# Interface edits in a minibinder designed against a nuclear transport factor 2 family protein

Target, a nuclear transport factor 2 family protein from Sphingomonadales: MGRQETALMVLGEIKTGAIDPARFEPDGIWWSNAGFSLSIAEFNGLLGLLHEQTEAGIAVTPGRVLEVDDTVVIEATSHAMLRNGTRYDNRYAFLFRFEDEVLSEVREYSDTAHVFQTFDLQT

Starting binder, 66 residues: SMTIKEKLEAAIALLKMRIGYYAQQLEENGGDDDDDEDDEKIIKKLRMLLAMLKSLVKKVEEEEEN

The two are predicted to dock like this:
Amino acid sequence: MGRQETALMVLGEIKTGAIDPARFEPDGIWWSNAGFSLSIAEFNGLLGLLHEQTEAGIAVTPGRVLEVDDTVVIEATSHAMLRNGTRYDNRYAFLFRFEDEVLSEVREYSDTAHVFQTFDLQT
Amino acid sequence: SMTIKEKLEAAIALLKMRIGYYAQQLEENGGDDDDDEDDEKIIKKLRMLLAMLKSLVKKVEEEEEN
């Protein structure tokens, strides 16, 4: 499976509530422009918490796809209806960094305030 | 429903988000007033809690292997 196809599969898996950790190196990370980095297990924990609050998951729609060297860049939007009746709509740039054909890092640039304003994230 | 491990991983993720928030505020303020000292104490406390949660994840993983 090519690098662009792998990146698109990861974005498609978000709607299911968990991404496949096998696509990543064991120490692979997901970084956010909100200033934190997560292991893939931690990311799936967070994604699961968000997913449980939605009617049908967070649907990510990819737009422009670019590849330079070991990095695939995907512009995207997302949409979800929450069980509490609220809408969630976000905009992204994702940078998928590969070591050979395996993901080492995803960098997510998004409207991070919108996530906090929409989902219940209290522990 | 989420397993105990999944709940711990989610809690770790949320804690990392809060640490990132305070660390960004500390950088923006330049680290030279009383509010920055309080933020540094909060970050230290949150990092201690993070270490405890990571230790719990390891114990859960060890029990699953047995």

The target site comprises a strand (G35 to L38), a helix (A41 to E52) and C-terminal residues including F116, L121 and T123. The binder's first helix lies across it, setting A13, L14 and M17 against largely nonpolar surface, while binder K16 forms a salt bridge with target E42.

All structures and binding outcomes here are predictions from modeled interfaces, not measurements. Each mutant is made from and compared with the template, the best design so far. Edited residues belong to the binder, and their contact partners to the target.

(1) E9M+L14F+K54R. E9 lies against target A41 and the like-charged E42, L14 touches L49, L121 and T123, and K54 grazes E42. The mutant underperforms in silico. M9 keeps both neighbors, F14 trades L49 for Q122, and R54 has no lasting contact. Any relief of charge repulsion seems to be outweighed, perhaps by the bulky ring at 14.

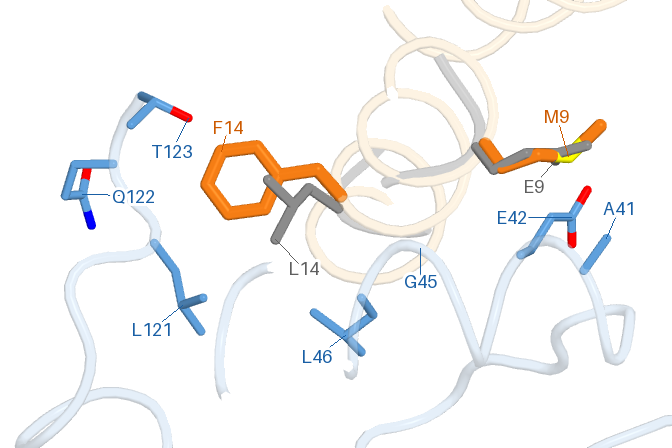
L14F and E9M near target E42, L121 and Q122, with old side chains gray, new ones orange and target residues blue. The close-ups each come from a single predicted structure, whose polar contacts are dashed; some don't hold up in repeat predictions, and the text doesn't count them.

(2) G20A. G20 only brushes target A34 and G35. The edit is predicted to be advantageous and enters the template. A20 rests against G35 and F36, so the added methyl probably fills a small gap beside the strand; alanine also favors a helix more than glycine does.

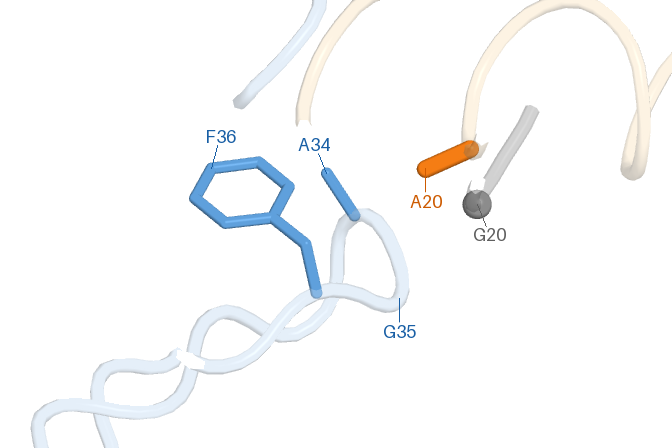
G20A beside target A34, G35 and F36.

(3) A10M+A13G+L14K. A10 meets target G45 and L49, A13 meets L38 and E42, and L14 meets L49, L121 and T123. This mutant underperforms by a wide margin in silico. M10 keeps its partners, G13 makes only faint contact, and K14 touches L49 and hydrogen-bonds to the T123 backbone. Lost packing at 13 and a charge among leucines are plausible costs, though neither is isolated.

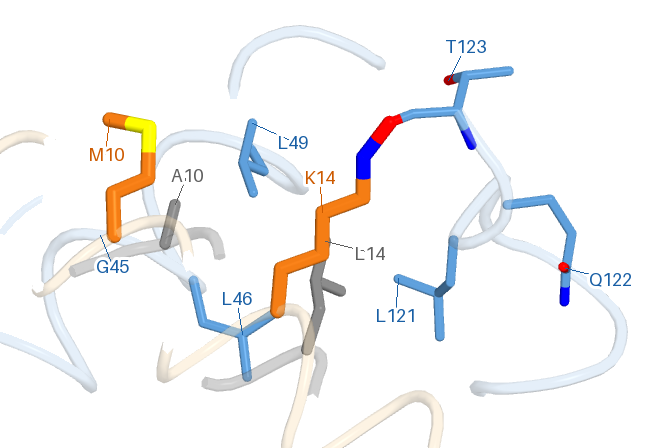
L14K and A10M with target G45, L49, L121 and T123.

(4) E6Q+E9N+A10G. E6 grazes target G45, E9 contacts A41 and E42, and A10 rests on G45 and L49. The mutant outperforms the template in silico and replaces it. Q6 still grazes G45, N9 keeps its neighbors without the like charge, and G10 makes little contact, while binder M2 gains G45, G48 and L49. Less repulsion from E42 and a closer approach of the helices may both contribute.

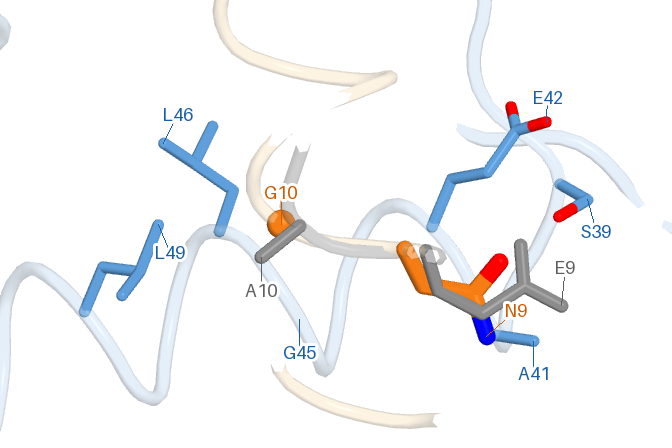
E9N and A10G facing target A41, E42, G45 and L49.

(5) K16Y+M17V+K54H. K16 touches target L38, hydrogen-bonds to the S37 backbone and pairs with E42; M17 contacts F36, L46 and F116; K54 grazes E42. The combination is predicted to be damaging. Y16 lies on L38 and E42 without either polar link, V17 falls short of L46, and H54 remains marginal. The losses at 16 and 17 are the likely causes.

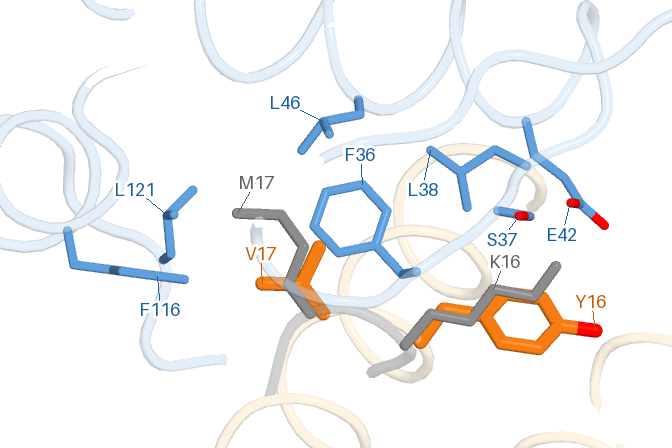
K16Y and M17V with target F36, S37, E42 and L46.

(6) N9T+K16E+A20N. N9 touches target A41 and E42, K16 engages S37, L38 and E42, and A20 sits on G35 and F36. In silico, the mutant underperforms severely. T9 retains only E42, N20 only G35, and E16 merely skims the strand; binder R18 also loses a hydrogen bond to T123. Charge reversal at 16 probably turns attraction to E42 into repulsion.

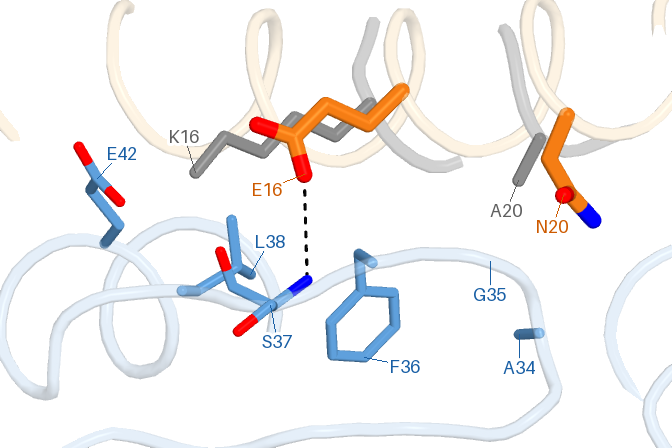
K16E and A20N near target G35, F36, S37 and E42.

(7) E27A+E28A+M48K. None of these binder residues touches the target consistently. The edits are predicted to be tolerated but are not carried forward. The replacements also make no stable contact, which presumably explains why the shift in charge matters so little.

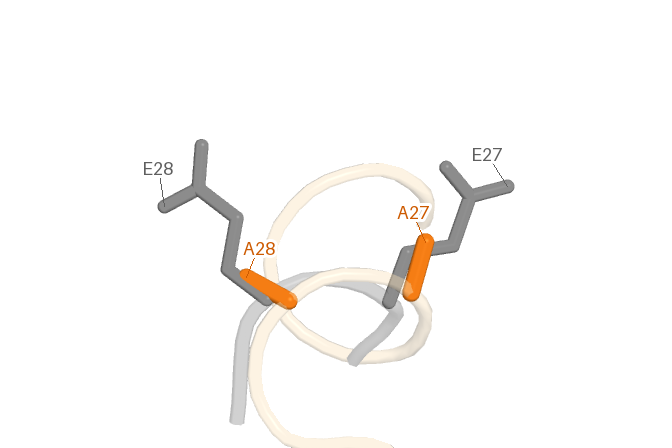
E27A and E28A, with no target residue near enough to draw.

(8) K16M+R18Y+A20Q. K16 engages target S37, L38 and E42, R18 hydrogen-bonds to T123, and A20 contacts G35 and F36. The set is predicted to be strongly damaging. Y18 and Q20 hydrogen-bond to the backbones of L121 and G35, respectively, but M16 keeps only L38 and Q20 leaves F36. The new bonds apparently cannot repay what is lost.

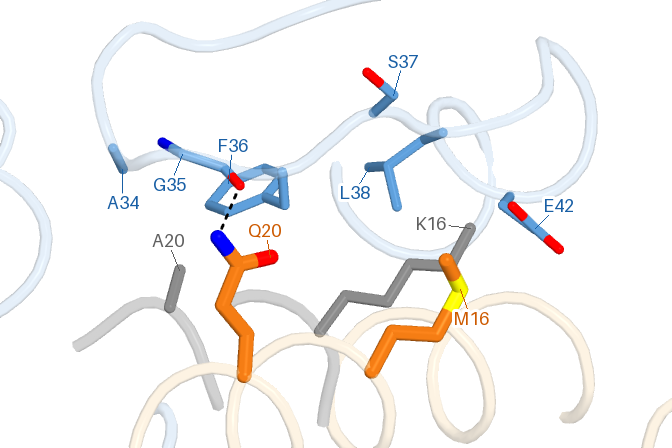
K16M and A20Q with target G35, F36, L38 and E42.

(9) N9L+I12L+A13L. N9 contacts target A41 and E42, I12 contacts E42, and A13 sits against L38 and L46. The mutant greatly underperforms in silico and cannot be placed reliably on the target, so its contacts are unknown. Leucine may be too large for the space at 13, although the other edits could contribute.

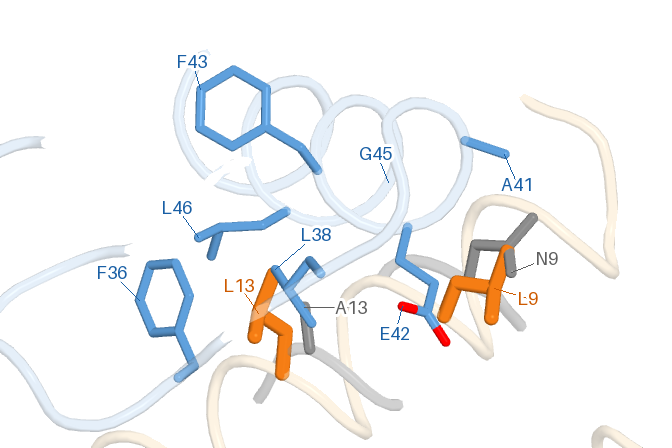
A13L and N9L near target L38, A41, E42 and L46.

(10) A11Q. A11 makes only glancing contact with target L49. Glutamine is predicted to be tolerated, and the template stays unchanged. Q11 brushes L49 and T123, suggesting a rim position with room to spare but little to gain.

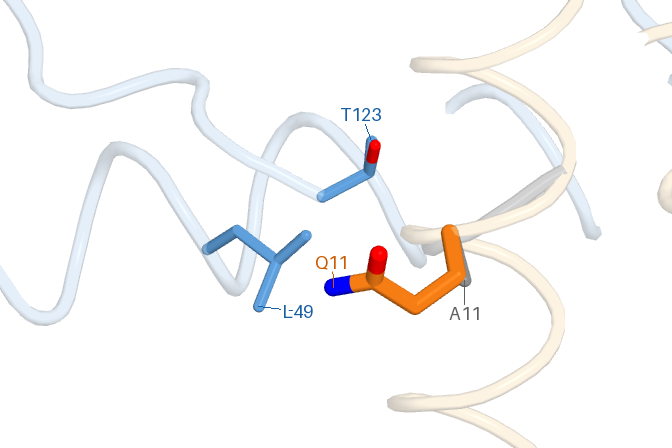
A11Q beside target L49 and T123.

(11) A13L+L14Y+K16I. A13 touches target L38 and L46; L14 touches L49, L121 and T123; K16 engages S37, L38 and E42. Together the edits are predicted to be highly damaging, and no dependable binding geometry emerges. Crowding at 13 is again plausible, here joined by a larger residue at 14 and removal of the lysine's charge.

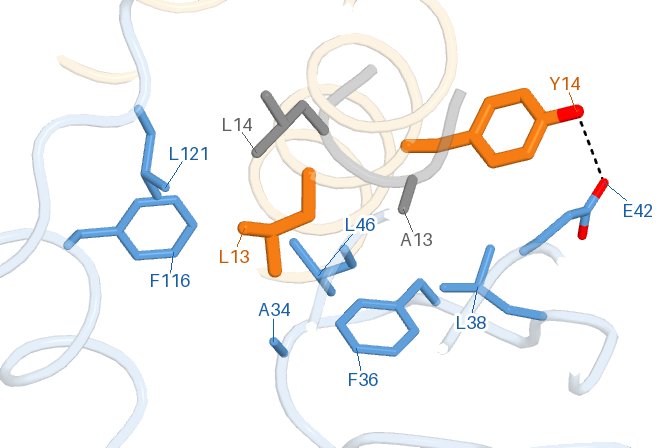
L14Y and A13L with target L38, L46, F116 and L121.

(12) M2R. M2, in the binder's N-terminal loop, lies over target G45, G48, L49 and E52. The mutant matches the template in silico and is not adopted. R2 keeps L49 and E52 and forms a salt bridge with the latter, but leaves both glycines. The ion pair may roughly offset the lost packing.

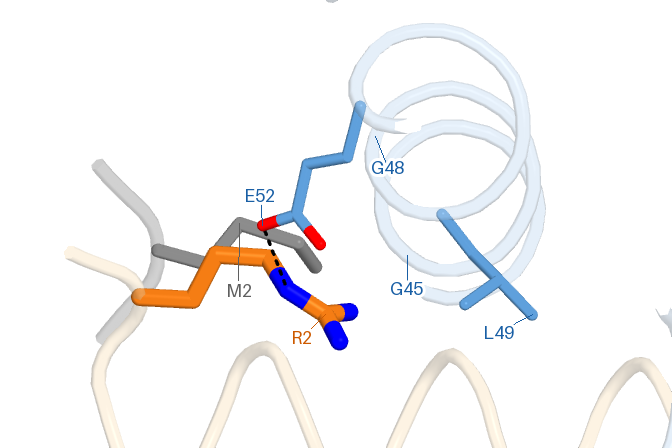
M2R against target G45, G48, L49 and E52.

(13) L14M. L14 contacts target L49, L121 and T123. The edit is predicted to be tolerated, and leucine stays in the template. M14 reaches the same partners, consistent with one flexible nonpolar side chain standing in for another.

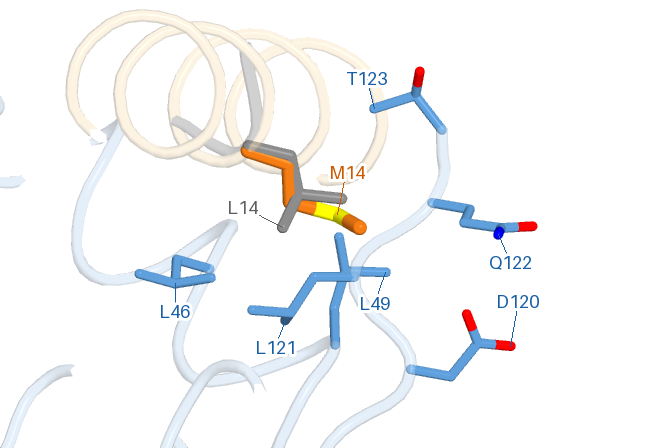
L14M near target L49, L121 and T123.

(14) K16M. K16 rests on target L38 while bonding to the S37 backbone and E42. This single edit underperforms in silico. M16 preserves the L38 contact but loses both polar links, which points to the lysine's charged tip as the useful part. The penalty is smaller than in mutant 8, implying an added cost there from R18Y, A20Q or both.

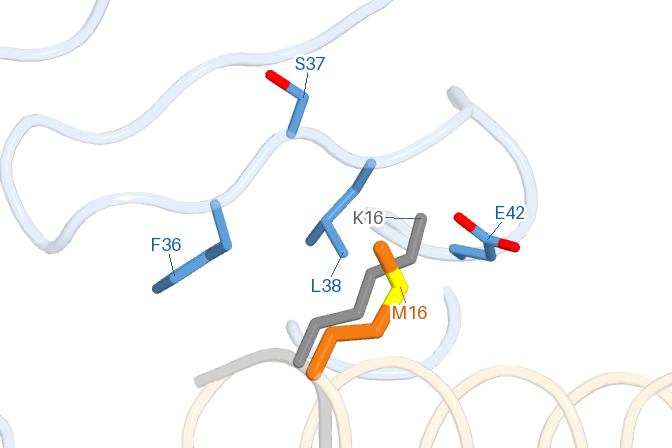
K16M beside target F36, S37, L38 and E42.

(15) A13D+M17Q+Y21F. A13 contacts target L38 and L46, M17 contacts F36, L46 and F116, and Y21 has no regular partner. The mutant underperforms heavily in silico, and its position on the target is uncertain. Polar groups at 13 and 17 probably suit this hydrophobic patch poorly, and aspartate could also repel E42.

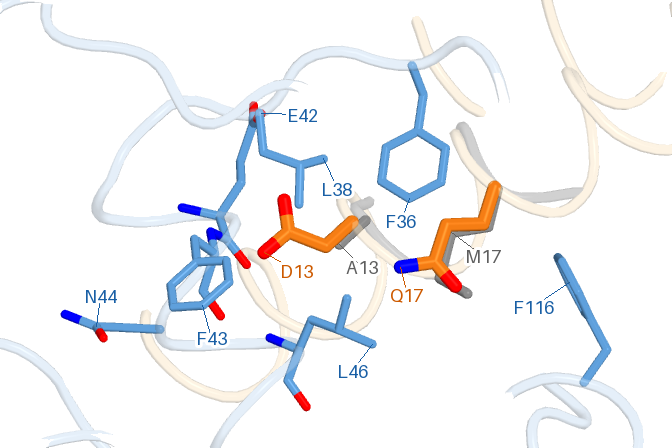
M17Q and A13D overlaid on the template's pose, near target F36, L38, E42 and L46.

(16) A13K. The A13 methyl sits against target L38 and L46. Lysine alone is predicted to be severely damaging, leaving no trustworthy model of the complex. Since even a charge complementary to nearby E42 fares badly, the likely problem is fitting a long, charged side chain into a tight nonpolar space.

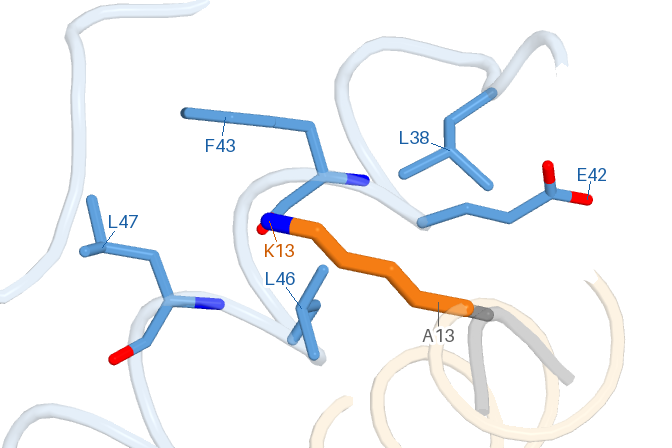
A13K overlaid on the template's pose, near target L38, E42 and L46.

(17) K7R+L14I+R18N. K7 has no persistent contact, L14 touches target L49, L121 and T123, and R18 hydrogen-bonds to T123. The mutant outperforms in silico and becomes the template. R7 forms a salt bridge with E52, I14 retains only L121, and N18 hydrogen-bonds to the L121 backbone; binder A13 gains E42 and binder L15 gains T123. The salt bridge and redistributed packing may explain the benefit, but no edit is isolated, and mutant 8 shows that a bond to L121 does not guarantee a gain.

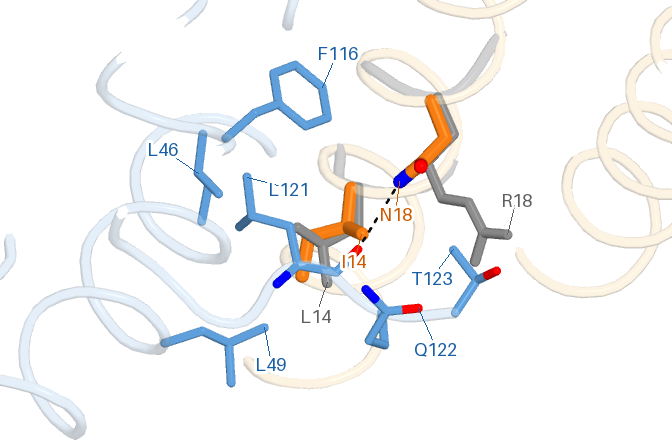
L14I and R18N with target L49, L121 and T123.

(18) A13R+I14L+M17W. A13 contacts target L38, E42 and L46, I14 contacts L121, and M17 contacts F36, L46, F116 and L121. These edits are predicted to be very damaging, and the binder finds no reliable placement. Because earlier templates accommodate leucine at 14, the bulk of R13 or W17 is the likelier cause.

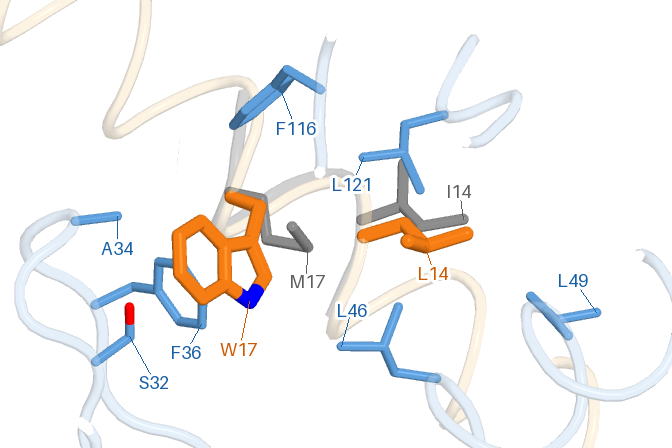
M17W and I14L overlaid on the template's pose, near target F36, L46, F116 and L121.

The best design is mutant 17, carrying E6Q+K7R+E9N+A10G+L14I+R18N+G20A. It far outperforms the starting binder in silico, and its interface is modeled with confidence.

Final binder: SMTIKQRLNGAIAILKMNIAYYAQQLEENGGDDDDDEDDEKIIKKLRMLLAMLKSLVKKVEEEEEN

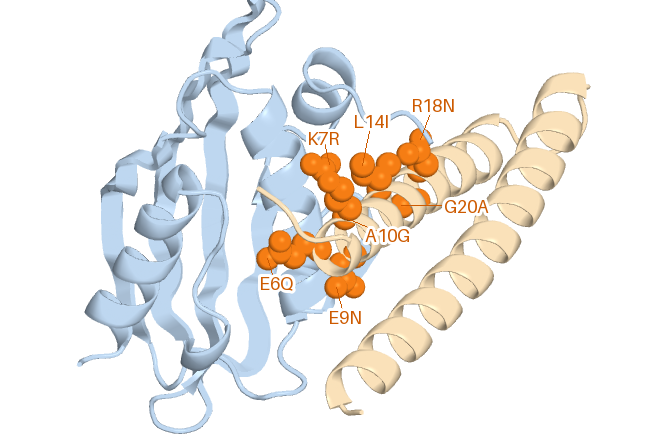
The final complex, with the target pale blue, the binder pale orange and side chains that differ from the start as orange spheres.

For this target, the predictions favor a helix with a compact nonpolar center: alanine at binder position 13 against target L38 and L46, methionine at 17 reaching F36, L46, F116 and L121, and alanine at 20 over G35 and F36. Position 14 accepts leucine, methionine or, with accompanying edits, isoleucine. Lysine at 16 links the target's S37 backbone to E42. Single edits support binder A13, K16 and A20 directly, whereas the case for M17 rests on combinations.

Around this center, the favored design complements the target's acidic residues, with neutral N9 beside target E42 and R7 paired with target E52. It also has glycine at 10, methionine at 2 covering the target helix, and asparagine at 18 bonded to the L121 backbone; the edits at 7, 9, 10 and 18 are supported only in groups. The predictions argue against removing or reversing the charge at 16, less directly against larger polar residues at 20, and most consistently against bulk or charge at 13.